The binder covers a mostly helical patch of programmed cell death protein 5 from an unclassified Amoebophrya. Two helical stretches and a loop form this surface, mixing nonpolar side chains with glutamines and basic residues.

Target sequence: MDAREEAHAKQAAQMQHSQEQQMEAMKAQREQQEARENQKKMIIRQLLEPEALERLSRIGLVKKEKQDAIEEAIIRKVQAGALSTKMDDNTLVKMIDELDASSANSRNVKIQRKRQDSDDDLDLDD

Starting minibinder, 68 residues: SSERERRARIIIEEARRMIEEARRRRRRGDERAAEEAYWLVLRALLAVYLSGGSNEAFQAVRRLLRSA

Here is the predicted structure of the unmutated complex.
Amino acid sequence: MDAREEAHAKQAAQMQHSQEQQMEAMKAQREQQEARENQKKMIIRQLLEPEALERLSRIGLVKKEKQDAIEEAIIRKVQAGALSTKMDDNTLVKMIDELDASSANSRNVKIQRKRQDSDDDLDLDD
Amino acid sequence: SSERERRARIIIEEARRMIEEARRRRRRGDERAAEEAYWLVLRALLAVYLSGGSNEAFQAVRRLLRSA
């Protein structure tokens, strides 16, 4: 085996080892993300009455992003100390309505910002 | 990082103290102290989650929550 073949074999082995390290890092990151999602689900289960938890689950079947937004809002309420008992279904629905109203206001602001931008000044004010 | 682990240990110790105080009050008949402790430990569990603490730290606080 000459020197060129040995150097090529060493380079190939080093490249394969680097690929294995990258695959291990990606697996570890995925496992960490799964653990964090499981932790969030455990926390949410402790915060909601059964009927509220069922509603949240149904929402997630239709729109996962909306489920995520609702979960984050619940976490913020608890972090702020605004929740001292489990959230019942009525309270969850009120919070969802508030989130939906806030999104509509953001769209209204976006329309006004578009008017201020460059070319649609007259549409939104009139 | 070791800073996140240090913060998690502080949270765990604080949660442990709160639970011990609540148990003492419950033995004296103060049932509201038990509910207060439950919610304080649940907030501690959330704090570990938000700080990015290890799953082991999270489970340690979760075990305290079950004992409250």

Every structure and outcome here is a computer prediction, and none has been checked at the bench.

At the start, binder helix 2 lies across the patch, with W39 against the target loop from L83 to K86 and Y49 beside target R36. Binder helix 3 runs along target Q39, M42 and I43. All swaps are in the binder, and each mutant is built from and compared with the current lead, initially the starting design.

Y38W, L42I and Y49I together rank lower. W38 rests against target Q46 and K86 but lacks the tyrosine's hydrogen bond to Q46, and I42 only grazes target Q46 and L47, where leucine sat snugly. I49 keeps target Q39 and K40 while losing R36 and I43. Any of these losses could contribute.

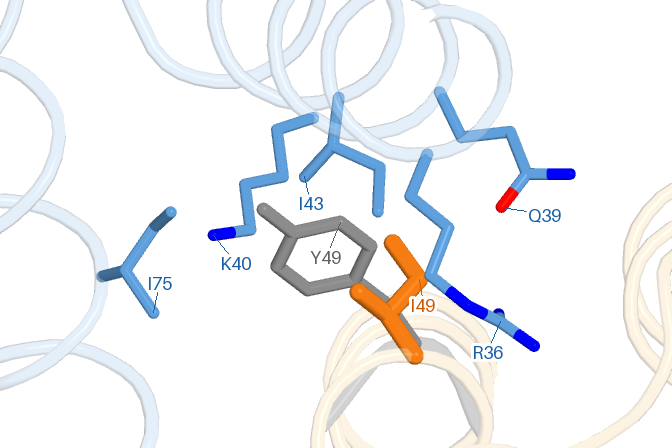
Y49I beside target R36, Q39, K40 and I43, with the old side chain gray, the new one orange and target residues blue. Here and below, any dashes link polar atoms that lie close in one sampled model; a bond that most other predictions lack is treated as absent in the text.

L46Y with N55D ranks far lower. In the lead, L46 nestles among target I43, I75 and V78, and N55 hydrogen-bonds to target Q39. The mutant cannot be placed reliably, so crowding by the larger tyrosine is only a guess.

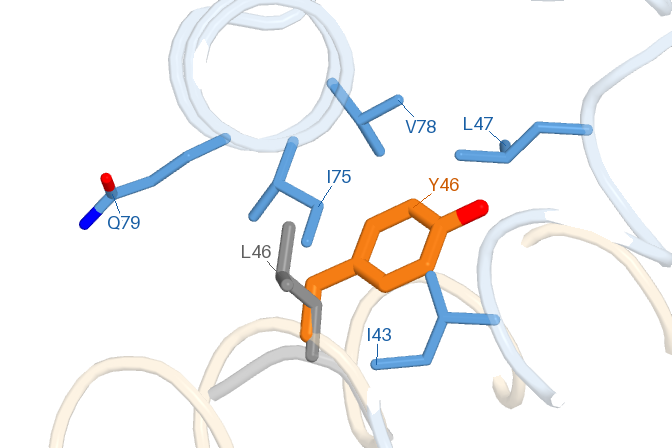
L46Y among target I43, L47, I75, V78 and Q79.

The mutant carrying L45Y and L65K ranks lower. Y45 adds target M42 to the leucine's contact with I43, while position 65 just skims target Q46 either way. The contacts do not explain the drop.

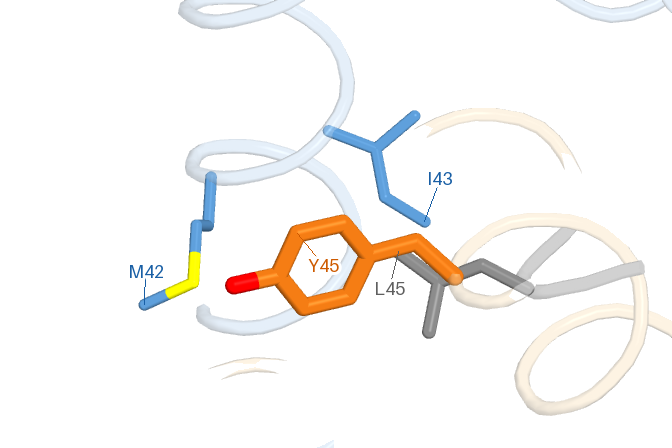
L45Y next to target M42 and I43.

M18L plus G52R ranks higher and becomes the current lead. Position 18, in helix 1, makes no lasting target contact before or after. In the binder loop, R52 lies against target R36, which glycine hardly reached. The added contact may outweigh the repulsion between two positive charges, but neither swap is tested alone.

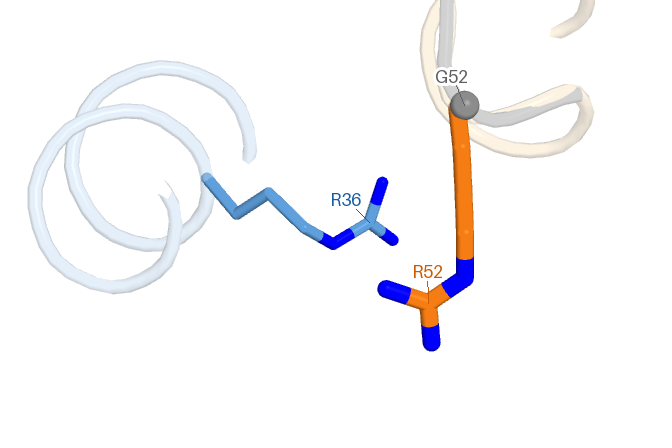
G52R alongside target R36.

R62F ranks higher and is carried forward. On helix 3, arginine met only target M42, whereas phenylalanine covers both M42 and Q46. Binder L65 also settles against target Q46, though binder L50 loses a contact with target I75. A neutral ring probably suits the flexible, nonpolar methionine and the glutamine's carbon stem better than a charged chain does.

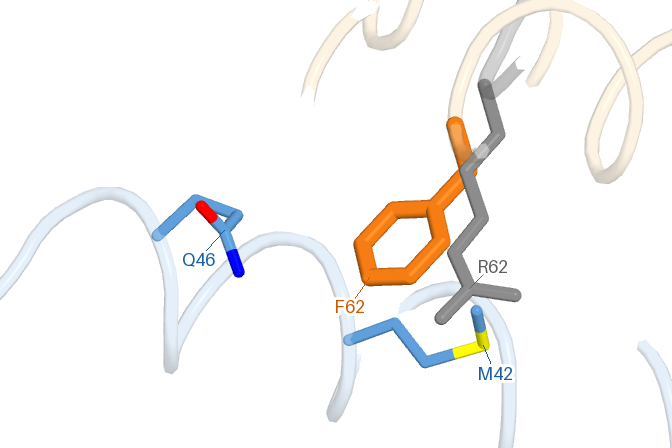
R62F with target M42 and Q46.

With Y49E, the design ranks far lower. The tyrosine spans target R36, Q39, K40 and I43, with a backbone hydrogen bond to R36, and the glutamate mutant has no dependable placement. An acid might seem a good partner for two basic residues, but the broad ring appears to matter more.

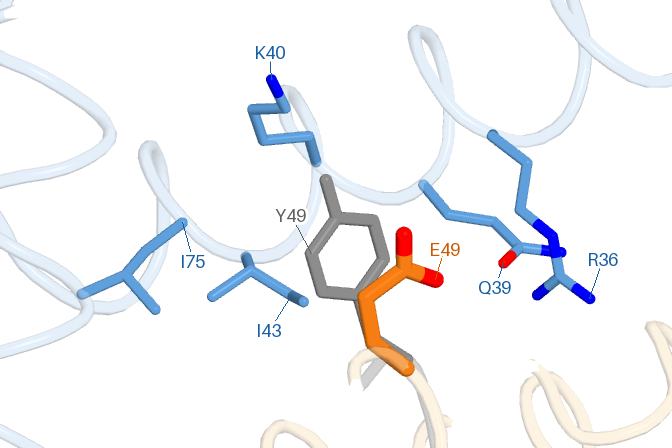
Y49E near target R36, Q39, K40 and I43.

Pairing L46E with R52W ranks far lower. The lead sets L46 against target V78 and Q79 and R52 against target R36, while the mutant's position on the target is uncertain. A charge beside the nonpolar valine is a plausible cost, although the tryptophan may share the blame.

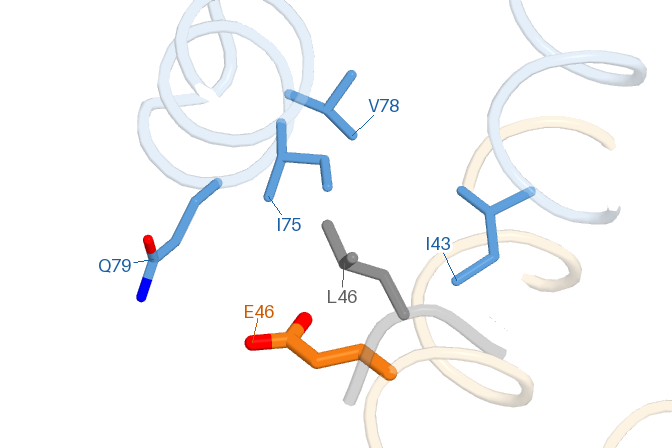
L46E overlaid on the earlier design's pose, with target I43, I75, V78 and Q79.

F58S alone ranks far lower. The ring reaches across target Q39, M42 and I43, and serine retains only Q39. Hydrogen bonds also disappear between binder W39 and the target S84 backbone and between binder N55 and target Q39, suggesting that this ring helps seat the wider interface.

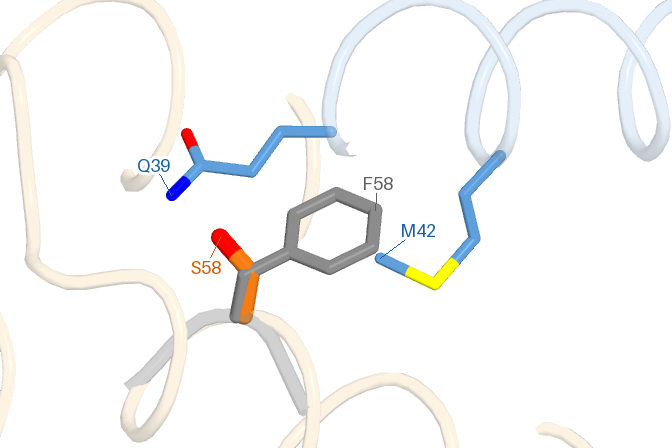
F58S by target Q39 and M42, with the old binder overlaid on the new pose.

The triple mutant L46D, L50G and Q59K ranks far lower. It removes leucines that together cover target V78 and Q79, along with a glutamine that merely brushes target N38 and M42. No trustworthy arrangement emerges. Lost nonpolar contact could be responsible, as could a helix 2 weakened by aspartate and glycine.

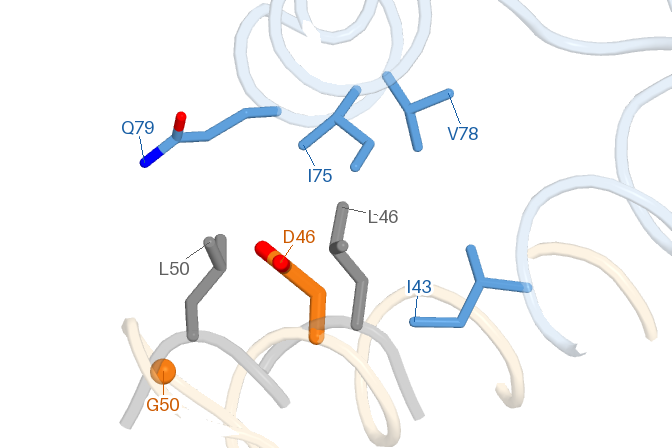
L46D and L50G superimposed on the earlier design's pose, with target I43, I75, V78 and Q79.

N55D by itself ranks about level with the current lead and is not kept. Aspartate preserves the hydrogen bond to target Q39 and adds contact with A35. This tolerance points to L46Y as the likelier problem in their earlier pairing.

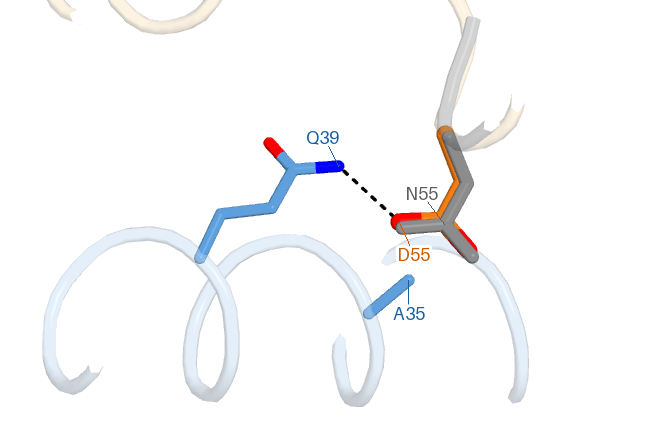
N55D beside target A35 and Q39.

Y38F combined with L45Q ranks far lower. Without the hydroxyl, F38 loses its hydrogen bond to target Q46 and only skims Q46 and K86. Binder Q45 forms its own hydrogen bond to target Q46 but gives up the leucine's contact with target I43. The new polar link apparently cannot make up for what is lost.

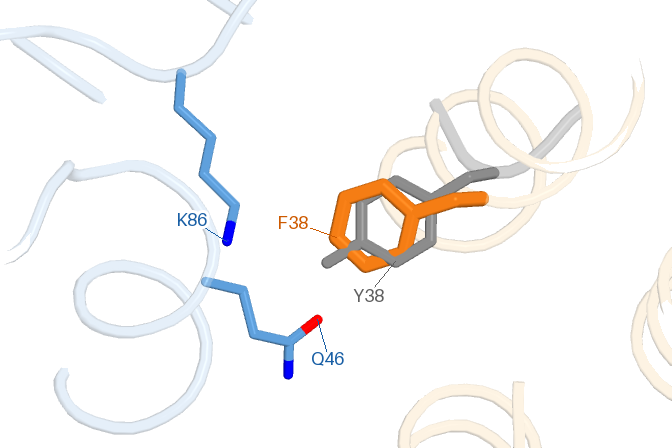
Y38F with target Q46 and K86.

Making L45F, L46V and R52K at once ranks far lower. F45 reaches target M42 as well as I43, but the shorter V46 keeps target V78 without Q79, and K52 has little contact with target R36. Binder Y49 and L50 both gain target I75, which may reflect a shifted fit. No single swap can be held responsible.

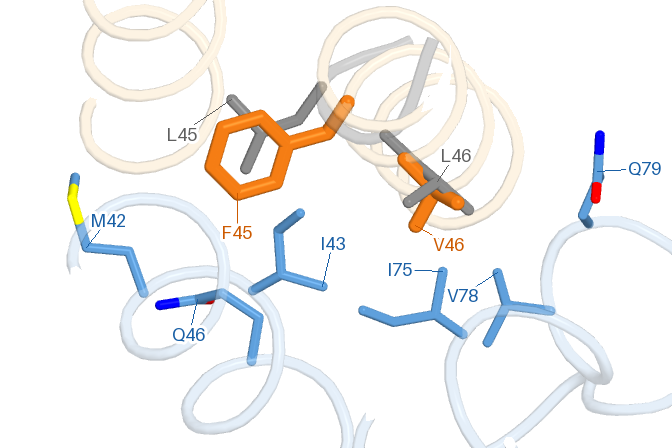
L46V and L45F amid target M42, I43, I75, V78 and Q79.

Y38F, G53A and R66L rank higher as a set, and all three enter the current lead. F38 again gives up the hydrogen bond to target Q46, position 53 still has no persistent target contact, and L66 just reaches target Q46, which arginine did not. These contacts leave the gain unexplained. Since Y38F is tolerated here, L45Q becomes the main suspect in their earlier pairing.

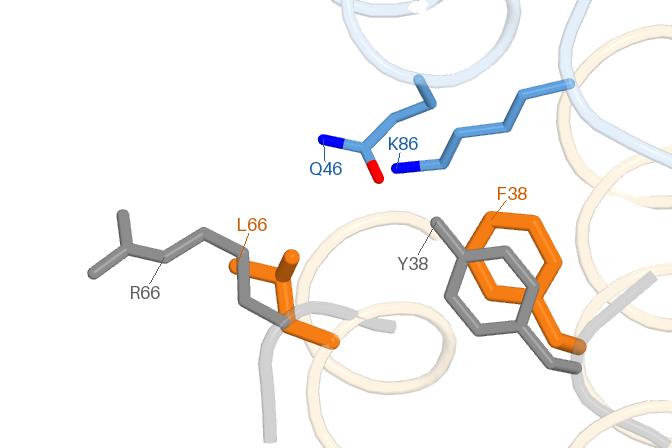
Y38F and R66L with target Q46 and K86.

A mutant with L46Y, Y49K and F62V ranks far lower. It alters the contacts of L46 with target I75, V78 and Q79, of Y49 with the target helix from R36 to I43, and of F62 with target M42 and Q46. Its placement is unreliable, but losing two rings and bringing lysine near target R36 and K40 could both hurt, as could bulk at binder position 46.

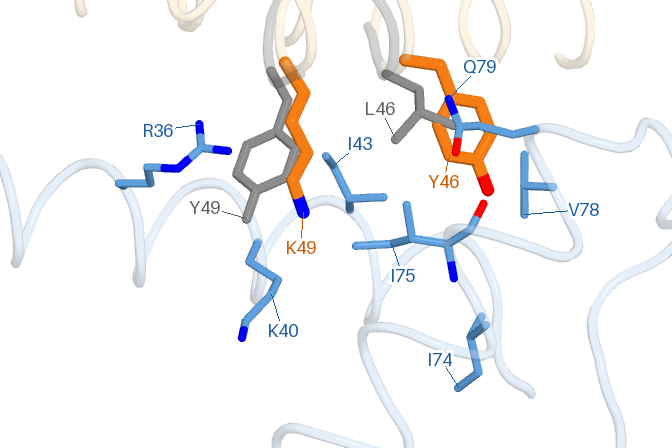
Y49K and L46Y overlaid on the earlier design's pose, with target R36, K40, I43, I75 and V78.

L42N with F62Y ranks lower. Y62 keeps the ring's contacts with target M42 and Q46 and adds a hydrogen bond to Q46. N42 only grazes target L47, against which leucine fitted closely. That lost nonpolar contact may be the cost, though the two swaps are not separated.

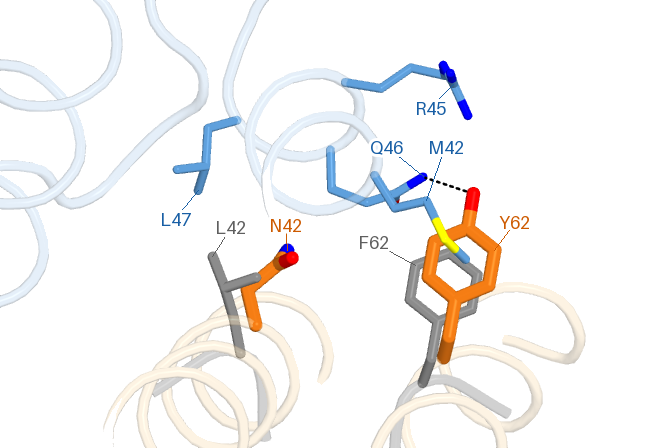
F62Y and L42N near target M42, R45, Q46 and L47.

Swapping in F38L and F58I sends the design far lower in rank. L38 loses a faint contact with target Q46, and I58 holds target Q39 but not M42 or I43. Elsewhere, binder W39 moves its hydrogen bond from the backbone of target S84 to that of L83, binder R43 bonds to the target V78 backbone, and target Q46 trades binder L65 for L42. The parallel with F58S suggests that position 58 needs the ring's reach as well as its nonpolar character.

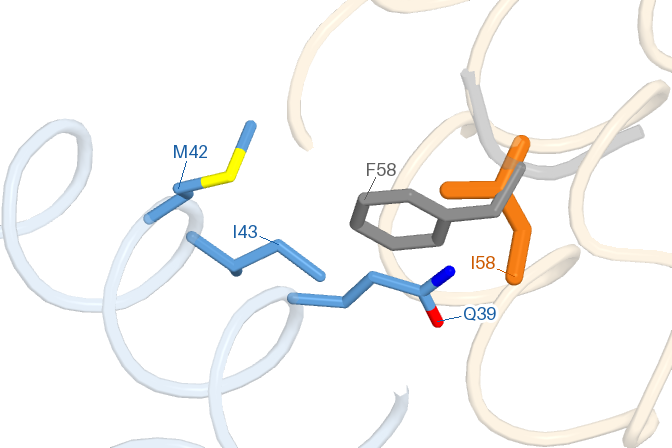
F58I beside target Q39, M42 and I43.

R43Q and L50V leave the ranking essentially unchanged, and the current lead stands. R43 hydrogen-bonds to the backbone of target L83, while glutamine uses that of V78. V50 largely withdraws from target Q79, and binder L46 exchanges target I75 for I43. This edge of the interface seems adaptable.

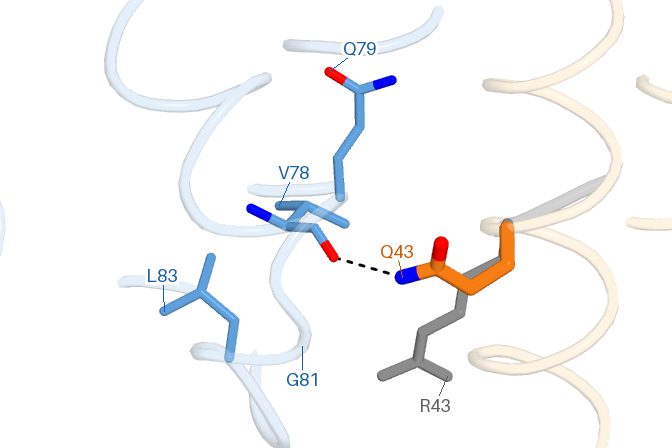
R43Q near target V78, Q79, G81 and L83.

Together, L46Y, Y49E and L65Y rank far lower. In the lead, L46 meets target I75, V78 and Q79, Y49 lies along target R36 to I43, and L65 rests on target Q46. The new contacts cannot be read with confidence, but Y49E alone already produced a large drop.

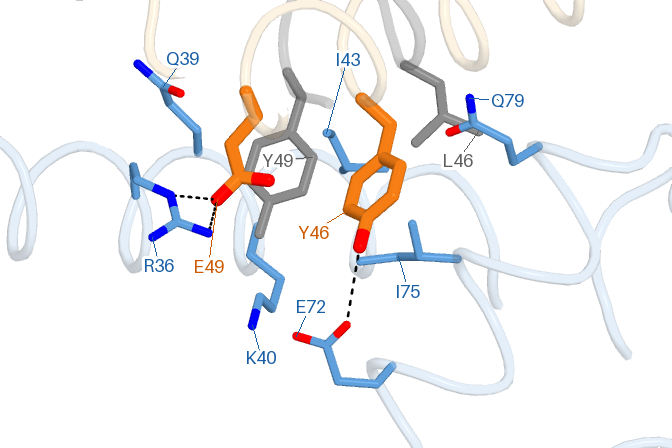
L46Y and Y49E with target R36, Q39, K40, I43, I75 and Q79.

L42I ranks about the same and is not adopted. Both isomers sit against target L47, so the branching of this side chain seems to matter little. The earlier drop with Y38W, L42I and Y49I therefore more likely involves the other two swaps, though the lead has changed since.

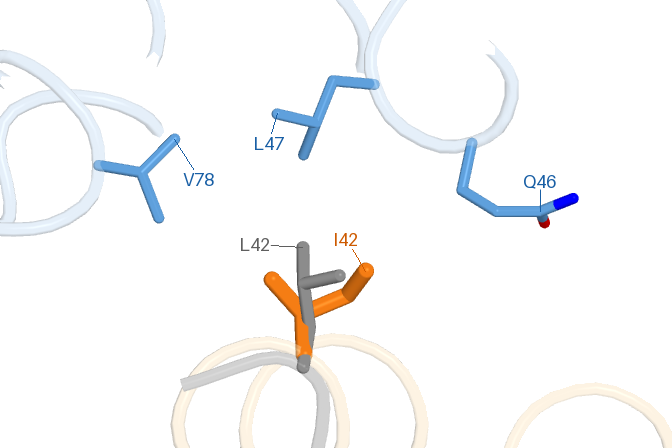
L42I beside target Q46, L47 and V78.

The best design carries M18L, Y38F, G52R, G53A, R62F and R66L. It ranks far higher than the start, and its interface is predicted with confidence.

Final sequence: SSERERRARIIIEEARRLIEEARRRRRRGDERAAEEAFWLVLRALLAVYLSRASNEAFQAVFRLLLSA

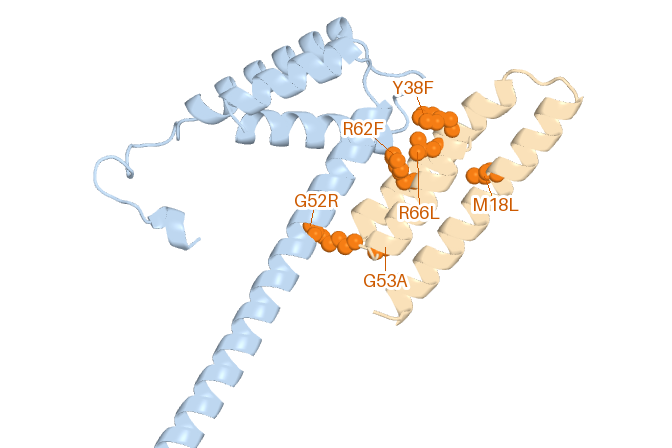
The whole final complex, with the target pale blue, the binder pale orange and side chains that differ from the start as orange spheres.

The predictions favor a binder that lays aromatic rings along the target helix from R36 to Q46: Y49 over target R36, Q39, K40 and I43, F58 over target Q39, M42 and I43, and F62 over target M42 and Q46. Single swaps support each of these. Beside them, the favored side chains are aliphatic, with leucine or isoleucine at binder position 42 against target L47 and, on evidence from combined swaps, leucines at 45 and 46 against target I43 and the patch of I75, V78 and Q79. Binder W39 covers the target loop, although no mutant tests it.

Binder position 55 accepts asparagine or aspartate as a partner for target Q39, and positions 43 and 50 tolerate glutamine and valine together. M18L with G52R, and Y38F with G53A and R66L, earn credit only as groups. The predictions disfavor glutamate at binder position 49 and small side chains at 58. Every mutant that replaces L45 or L46 also ranks lower, always alongside other swaps, so charge, polarity and changes of size are best avoided at those two leucines.